# Reshaping a nanobody against an LSM domain-containing protein

The target is an LSM domain-containing protein, or possibly one domain of it: MKLWEYVGKKIKVTCIEGETIQGKCNGYTQELDNEPEIASITIDAGDIDYEIYENEIAKIEIVE

The starting binder is a 123-residue nanobody: EVQLVESGGRLVRTGGSLRLSCAASGFIDSIRYIGWFRQAPGKEREVVAAISMRIHLRWHADFVKGRFTISRDNAKNTVYLQMNSLKPEDTAVYYCAASLLLQPHRESDFAYWGQGTQVTVSS

Predicted complex (target, then binder):
């Protein structure tokens, strides 16, 4: 997945275990900066900021 | 039954750092999330952060963004809250809580609670 391309966009993420997260993608962290070494994104959902690793993502949809 | 034990709360100076620990024991296989809440005097208890015990997913309340970080050590069944750049407004009793739900967001989504640890930030 080209996760960095979602930065600045409002997205809906569906996790492999069924969780859904919706908000503005406001950050990308490359794998070498993470532990475990897997890329991640941050999602601003209003009062809450999520961080999710690429391996947990089943699908990302851009929402307007 | 699930038991949660917080530790690490103490008096610290403004700008200081503190790490809280939450040790989970008992029937923990069903726990999906562990989170931190806080309650300052005269205020409602509010969520600070939560972390999935099964996948690499965590979240923080916006008011602690960049200052607090939740993490876990599954080998020890322990969740941590690293608190940096502490302010007097962070003074509260901090509670560890556990949820069986896939996406807990609020106090009512958490079924098991610790007894709390006092954090006091002095000027």
């Amino acid at each position: 997945m080209k996760l960095w391309e979602y930065v600045g966009k409002k997205i809906k993420v569906t996790c492999i275990e069924g969780e859904t997260i919706q908000g503005k993608c406001n950050g990308y962290t490359q794998e070498l900066d993470n532990e475990p070494e897997i890329a991640s994104i941050t999602i601003d959902a209003g009062d809450i900021d999520y961080e999710i690793y690429e391996n947990e993502i089943a699908k990302i949809e851009i929402v307007e | 039954e699930v038991q949660l034990v917080e530790s690490g709360g103490r008096l610290v100076r403004t700008g200081g750092s503190l790490r809280l620990s939450c040790a989970a024991s008992g029937f923990i296989d069903s726990i999906r999330y562990i989170g931190w809440f806080r309650q300052a005097p005269g205020k409602e208890r509010e969520v600070v952060a939560a972390i999935s015990m099964r996948i690499h997913l965590r979240w923080h309340a916006d008011f602690v963004k960049g200052r607090f970080t939740i993490s876990r050590d599954n080998a020890k069944n322990t969740v941590y809250l690293q608190m940096n750049s502490l302010k007097p407004e962070d003074t509260a009793v901090y509670y560890c809580a556990a949820s069986l739900l896939l996406q807990p967001h609020r106090e009512s989504d958490f079924a098991y609670w610790g007894q709390g640890t006092q954090v006091t930030v002095s000027s």

The site lies mostly on target strands, where hydrophobic Ile21, Ile48, Tyr50 and Ile52 sit among acidic Glu19, Asp49 and Glu51. Target loops add Glu17 and Asp47, and a helix adds Glu56.

Every structure and binding effect described here is computed rather than measured. Each round alters the incumbent, the best design so far. Replacements are always in the binder, whose binding loops are CDR1, CDR2 and CDR3, and numbering is sequential rather than by an antibody scheme. The starting binder cannot be placed reliably on the target, so its contacts are unknown.

## Round 1

The replacements p.Arg32Glu in CDR1 and p.His56Ala in CDR2 reverse a charge and remove a ring. The binder bearing them is predicted to engage the target less tightly than the incumbent does. Added negative charge may suit this acidic site poorly, but neither replacement is tested alone.

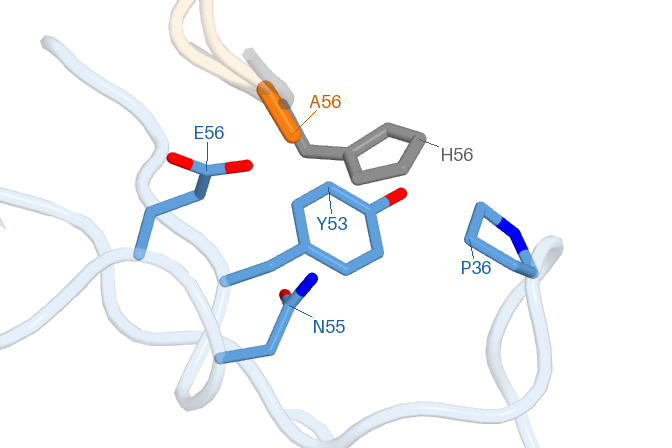
The replacement p.His56Ala, old side chain gray and new orange, with target Pro36, Tyr53, Asn55 and Glu56 in blue. These views use one predicted model apiece and draw its polar contacts as dashes; the text goes by what most predictions agree on, which may be fewer bonds.

## Round 2

In CDR2, p.His56Pro restricts the backbone and p.Arg58Lys exchanges one positive side chain for another. With both in place, modelled engagement is worse than the incumbent's. Proline lacks a backbone hydrogen-bond donor, a possible cost, though the pose remains uncertain.

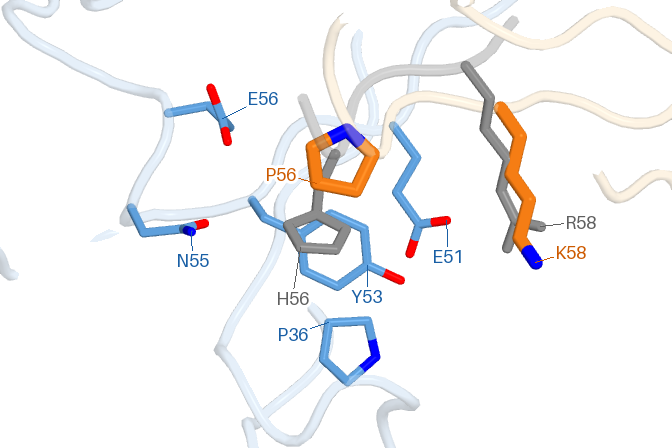
The replacements p.His56Pro and p.Arg58Lys, with target Glu51, Tyr53 and Glu56.

## Round 3

Next, p.Arg58Gly removes that CDR2 side chain altogether. Compared with the incumbent, this binder shows a predicted loss of affinity. Lost charge or a looser backbone could be responsible.

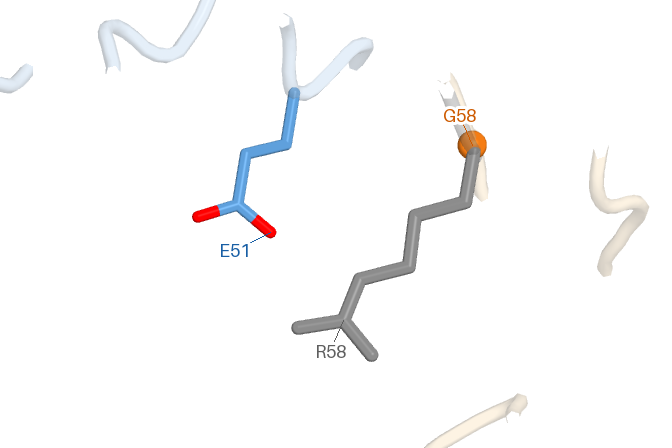
The replacement p.Arg58Gly, with target Glu51.

## Round 4

Here p.Arg58Lys accompanies p.Gln103Asn, which shortens an amide side chain in CDR3. This binder is expected to engage the target about as tightly as the incumbent, which stays. The replacements could be neutral or could offset each other.

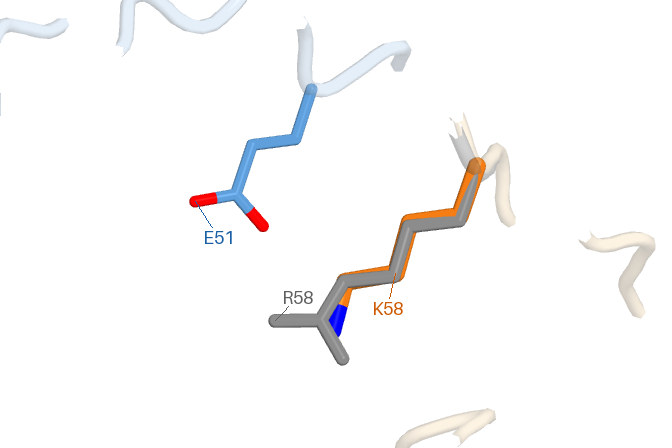
The replacement p.Arg58Lys, with target Glu51.

## Round 5

In CDR2, p.Arg54Lys trades a guanidinium group for an amine. With it in place, predicted engagement is about as good as before, and the incumbent stays. Either positive side chain seems acceptable.

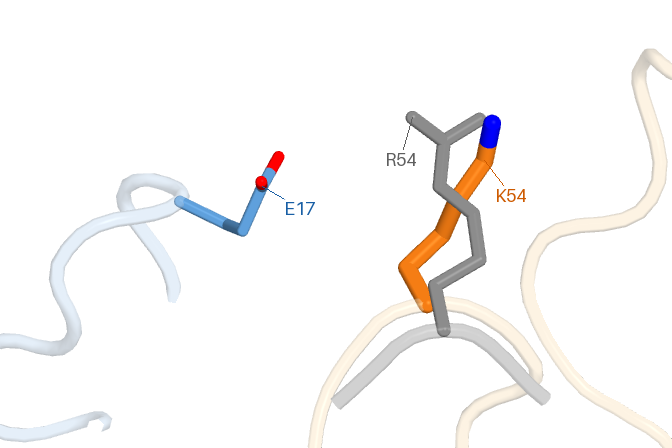
The replacement p.Arg54Lys, with target Glu17.

## Round 6

The replacement p.Leu57Val shortens a hydrophobic CDR2 side chain. Relative to the incumbent, computed affinity falls. No dependable pose is available to explain why.

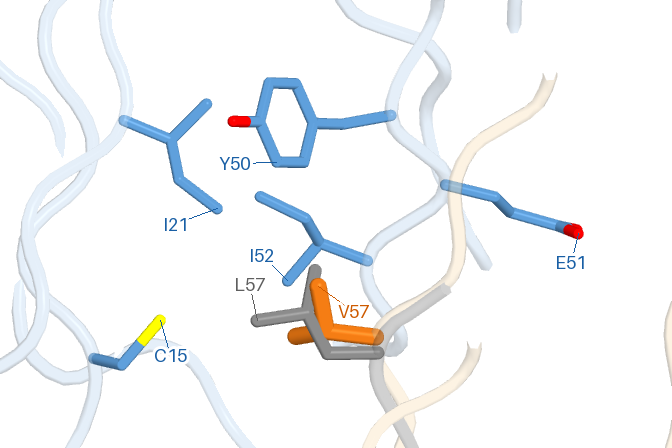
The replacement p.Leu57Val, with target Cys15, Ile21 and Ile52.

## Round 7

Together, p.Arg58His and p.Trp59Lys shift a positive charge along CDR2 and remove a large aromatic ring. The resulting binder is predicted to hold the target less tightly than the incumbent does. Its placement is unresolved, and either change could be responsible.

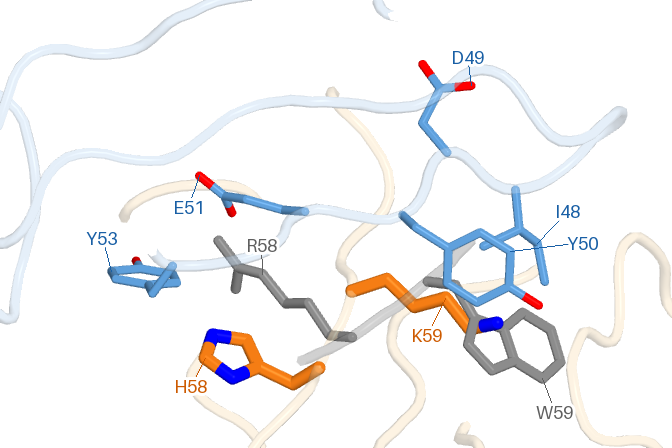
The replacements p.Trp59Lys and p.Arg58His, with target Ile48, Tyr50 and Glu51.

## Round 8

In CDR3, p.Leu101Ile moves a side-chain branch closer to the backbone. With it in place, the target is predicted to be engaged better, and this design becomes the incumbent. The binder can now be placed with confidence, yet Ile101 makes no lasting target contact. The effect may be indirect, through loop shape.

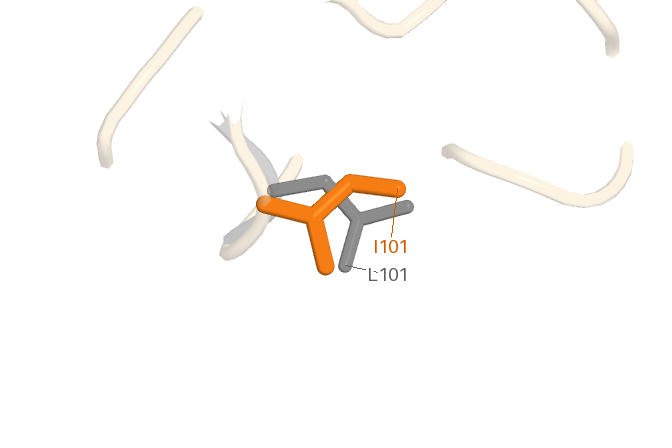
The replacement p.Leu101Ile, with no target residue near enough to draw.

## Round 9

Now p.Leu57Val is applied where Leu57 rests against target Ile21 and Ile52. Compared with the incumbent, this binder shows a large predicted loss of affinity. The pose becomes uncertain again, perhaps because valine cannot reach that hydrophobic patch.

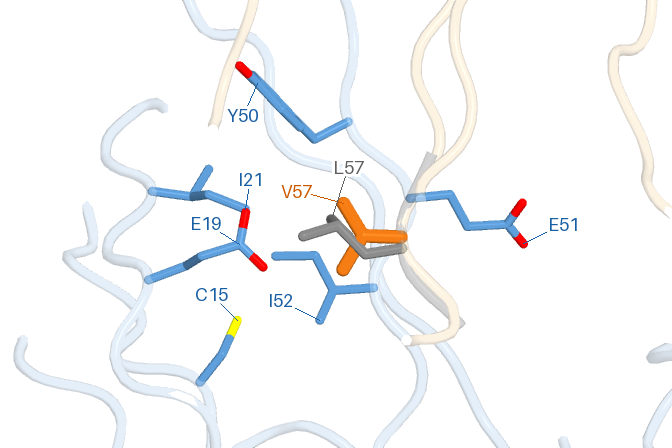
The replacement p.Leu57Val, with target Glu19, Ile21 and Ile52.

## Round 10

The replacement p.Leu57Ile reshapes the same side chain, while p.Leu102Pro alters a CDR3 residue lying against target Glu19. The binder bearing both is modelled to engage less tightly than the incumbent. No reliable pose emerges; altered branching or a constrained CDR3 might each disturb the fit.

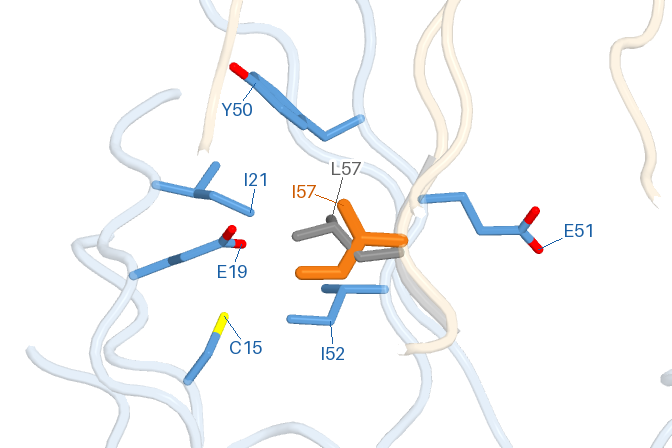
The replacement p.Leu57Ile, with target Glu19, Ile21 and Ile52.

## Round 11

This time p.Gln103Asn comes alone. Gln103 touches target Glu19, makes a backbone hydrogen bond to it, and bonds to the backbone of target Thr20. With asparagine in place, predicted engagement is better than the incumbent's, and the replacement is carried forward. Only the backbone bond to target Glu19 remains, so the contacts do not explain the gain.

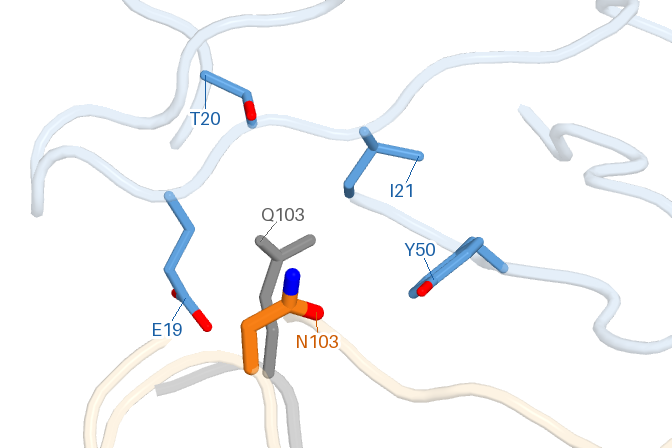
The replacement p.Gln103Asn, with target Glu19 and Thr20.

## Round 12

Now p.Arg58Lys is isolated. Arg58 meets target Glu51 through packing, backbone pairing and a salt bridge. Against the incumbent, the lysine variant shows a loss of computed affinity. Those interactions all persist, and binder Asn103 gains contact with target Glu19. Arginine's broader charged group may simply hold the carboxylate better.

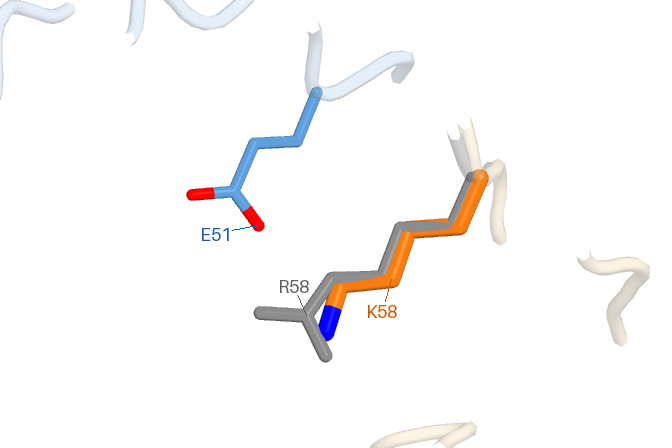
The replacement p.Arg58Lys, with target Glu51.

## Round 13

In CDR1, p.Arg32Tyr replaces an arginine that only grazes target Glu17. This binder is predicted to engage less tightly than the incumbent. Tyr32 finds no stable partner, although binder Leu57 gains contact with target Tyr50. As with glutamate here, losing positive charge may weaken attraction to the acidic surface.

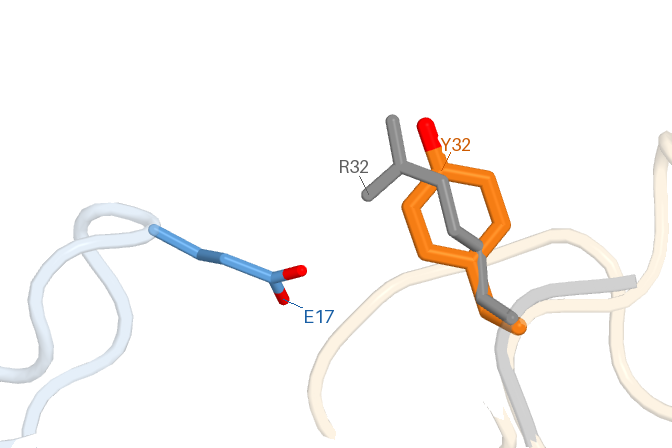
The replacement p.Arg32Tyr, with target Glu17.

## Round 14

CDR3 receives p.Pro104Gly and p.His105Met. Pro104 has no consistent target contact, while His105 touches target Ile48 and hydrogen-bonds to target Tyr50. With both replacements, modelled engagement is far better, and this design becomes the incumbent.

Gly104 also lacks a steady partner, but Met105 lies against target Glu19. Binder Leu57 now reaches that glutamate too, and Ile55 reaches target Cys15, although binder Asp62 sits near the like charge of target Asp49. A more flexible loop may let the interface settle, but the credit belongs to the pair.

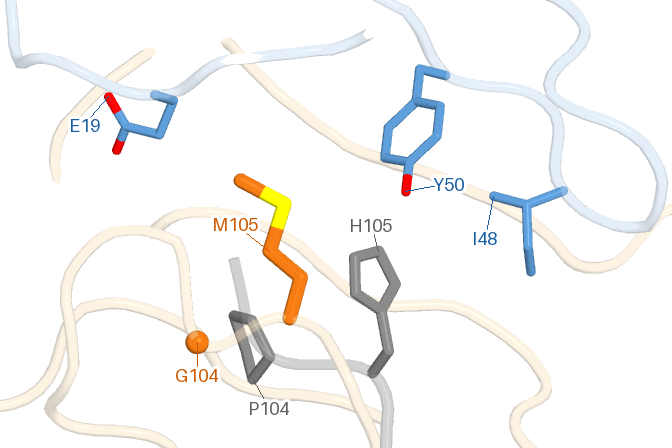
The replacements p.His105Met and p.Pro104Gly, with target Glu19, Ile48 and Tyr50.

## Round 15

CDR2 receives p.Ile55Thr and p.Leu57Ile. Ile55 contacts target Cys15, Glu17, Glu19 and Glu56; Leu57 contacts target Glu19, Ile21 and Ile52. Compared with the incumbent, predicted affinity drops sharply. Thr55 retains only target Glu17 and Glu56, Ile57 touches target Cys15 and Glu19, and binder His56 loses its backbone pairing with target Tyr53. Poorer hydrophobic packing probably unsettles the segment.

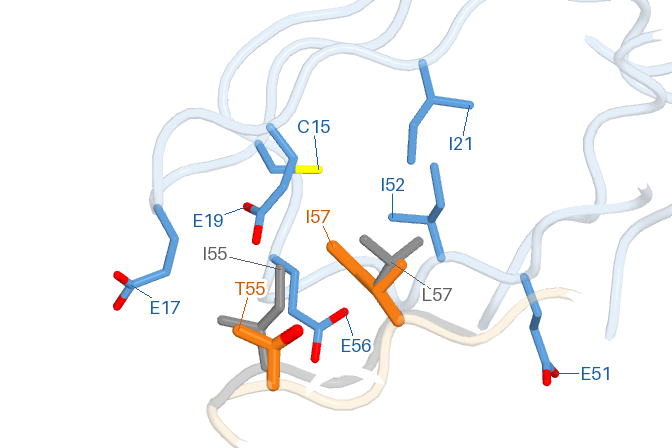
The replacements p.Leu57Ile and p.Ile55Thr, with target Cys15, Glu19, Ile21 and Ile52.

## Round 16

Here p.His56Trp joins p.Leu102Lys. Binder His56 nestles against target Pro36, Tyr53 and Glu56, with a side-chain hydrogen bond to the last; Leu102 covers target Gly18 and Glu19. This binder is expected to engage far less tightly than the incumbent.

Trp56 keeps the packing and backbone bonds but loses the side-chain bond. Lys102 merely brushes target Glu17, Asn103 trades a bond to the backbone of target Thr20 for one to Glu19, and Met105 gains target Tyr50. The lost histidine bond and leucine packing may both matter.

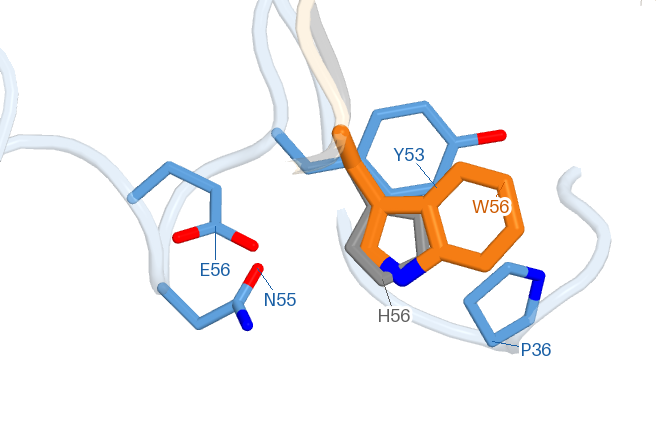
The replacement p.His56Trp, with target Pro36, Tyr53 and Glu56.

## Round 17

The replacement p.Asn103Leu removes an amide that now bonds to the backbone of target Gly18 and Thr20 and touches Glu19 between them. With leucine in place, computed engagement is worse than the incumbent's. Leu103 takes over contact with target Gly18 and Glu19 from Leu102 but cannot make the amide's bonds. That likely outweighs new contacts from binder Arg32 and Arg54 to target Glu17.

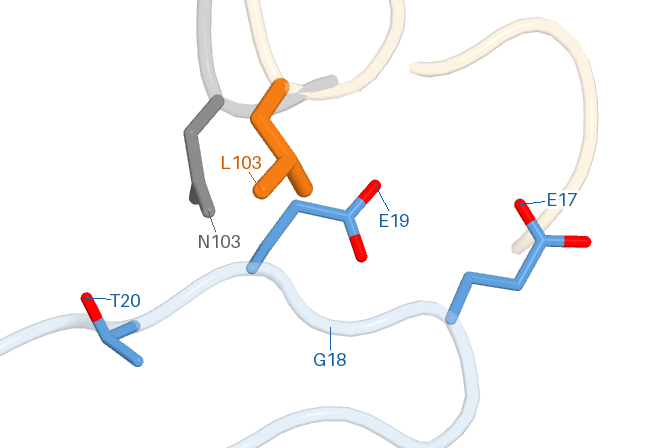
The replacement p.Asn103Leu, with target Gly18, Glu19 and Thr20.

## Round 18

Next, p.Arg58Lys and p.Asn103Gln alter the partners of target Glu51 and of the target backbone at Gly18 and Thr20. Relative to the incumbent, this binder shows a large predicted loss of affinity. Lys58 keeps arginine's contacts, while Gln103 bonds only to target Thr20. Binder Lys65 loses its salt bridge to target Asp49, and Arg32 gains one to target Glu17. Rounds 11 and 12 suggest that both replacements contribute.

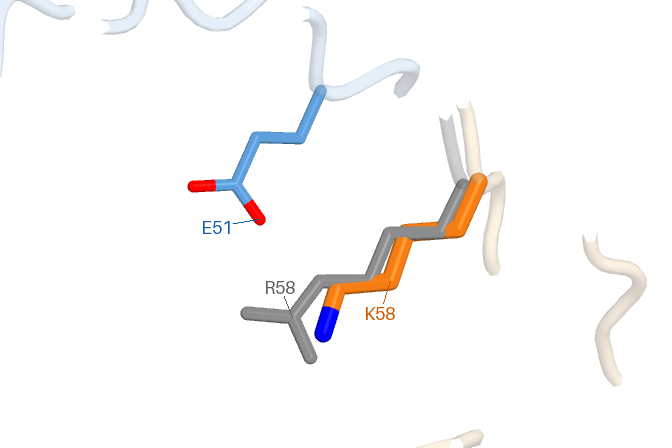
The replacement p.Arg58Lys, with target Glu51.

## Round 19

The replacements p.Ile55Trp and p.His56Leu change the isoleucine beside target Cys15 and the histidine bonded to target Tyr53 and Glu56. The binder bearing them is predicted to engage far less tightly than the incumbent. Trp55 only skims target Glu56, and Leu56 touches target Tyr53 and Glu56 without hydrogen bonds. Asn103 loses its bond to target Gly18, though Arg54 gains a salt bridge to target Glu17. Excess bulk and lost polarity are plausible causes.

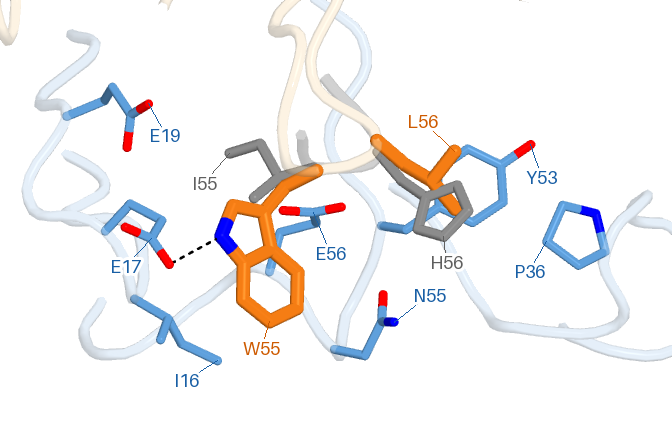
The replacements p.His56Leu and p.Ile55Trp, with target Glu17, Tyr53 and Glu56.

## The resulting design

The overall best comes from round 14 and carries p.Leu101Ile, p.Gln103Asn, p.Pro104Gly and p.His105Met, all in CDR3. It has a confidently modelled interface and is predicted to bind far better than the starting binder.

Its sequence is: EVQLVESGGRLVRTGGSLRLSCAASGFIDSIRYIGWFRQAPGKEREVVAAISMRIHLRWHADFVKGRFTISRDNAKNTVYLQMNSLKPEDTAVYYCAASLILNGMRESDFAYWGQGTQVTVSS

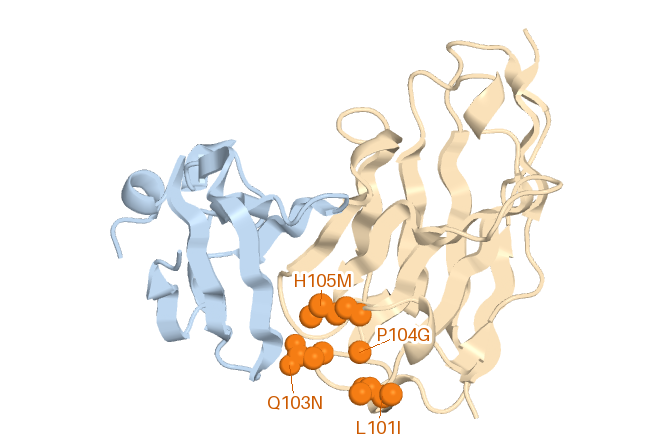
The final complex, target pale blue and binder pale orange, with side chains that differ from the start as orange spheres.

## What this target wants

The predictions favor a binder whose CDR2 and adjoining framework run along a target strand, with His56, Arg58, His60 and Asp62 pairing backbone to backbone with target Tyr53, Glu51, Asp49 and Asp47, respectively. Binder Ile55, Leu57 and Trp59 supply hydrophobic packing, His56 adds a side-chain hydrogen bond, and Arg58 and Lys65 form salt bridges. Arginine is preferred to lysine at 58.

Around target Glu19, the favored design places Tyr33, hydrophobic Leu102 and Met105, and the short amide of Asn103. Ile101 and perhaps Gly104 seem to help through loop shape.

The predictions disfavor valine at binder position 57, leucine at 103 and tyrosine in place of Arg32, as well as the paired changes that disturb Ile55, His56, Leu57 or Leu102. Even on this acidic surface, an extra positive charge or salt bridge is not expected to make up for lost packing and hydrogen bonds.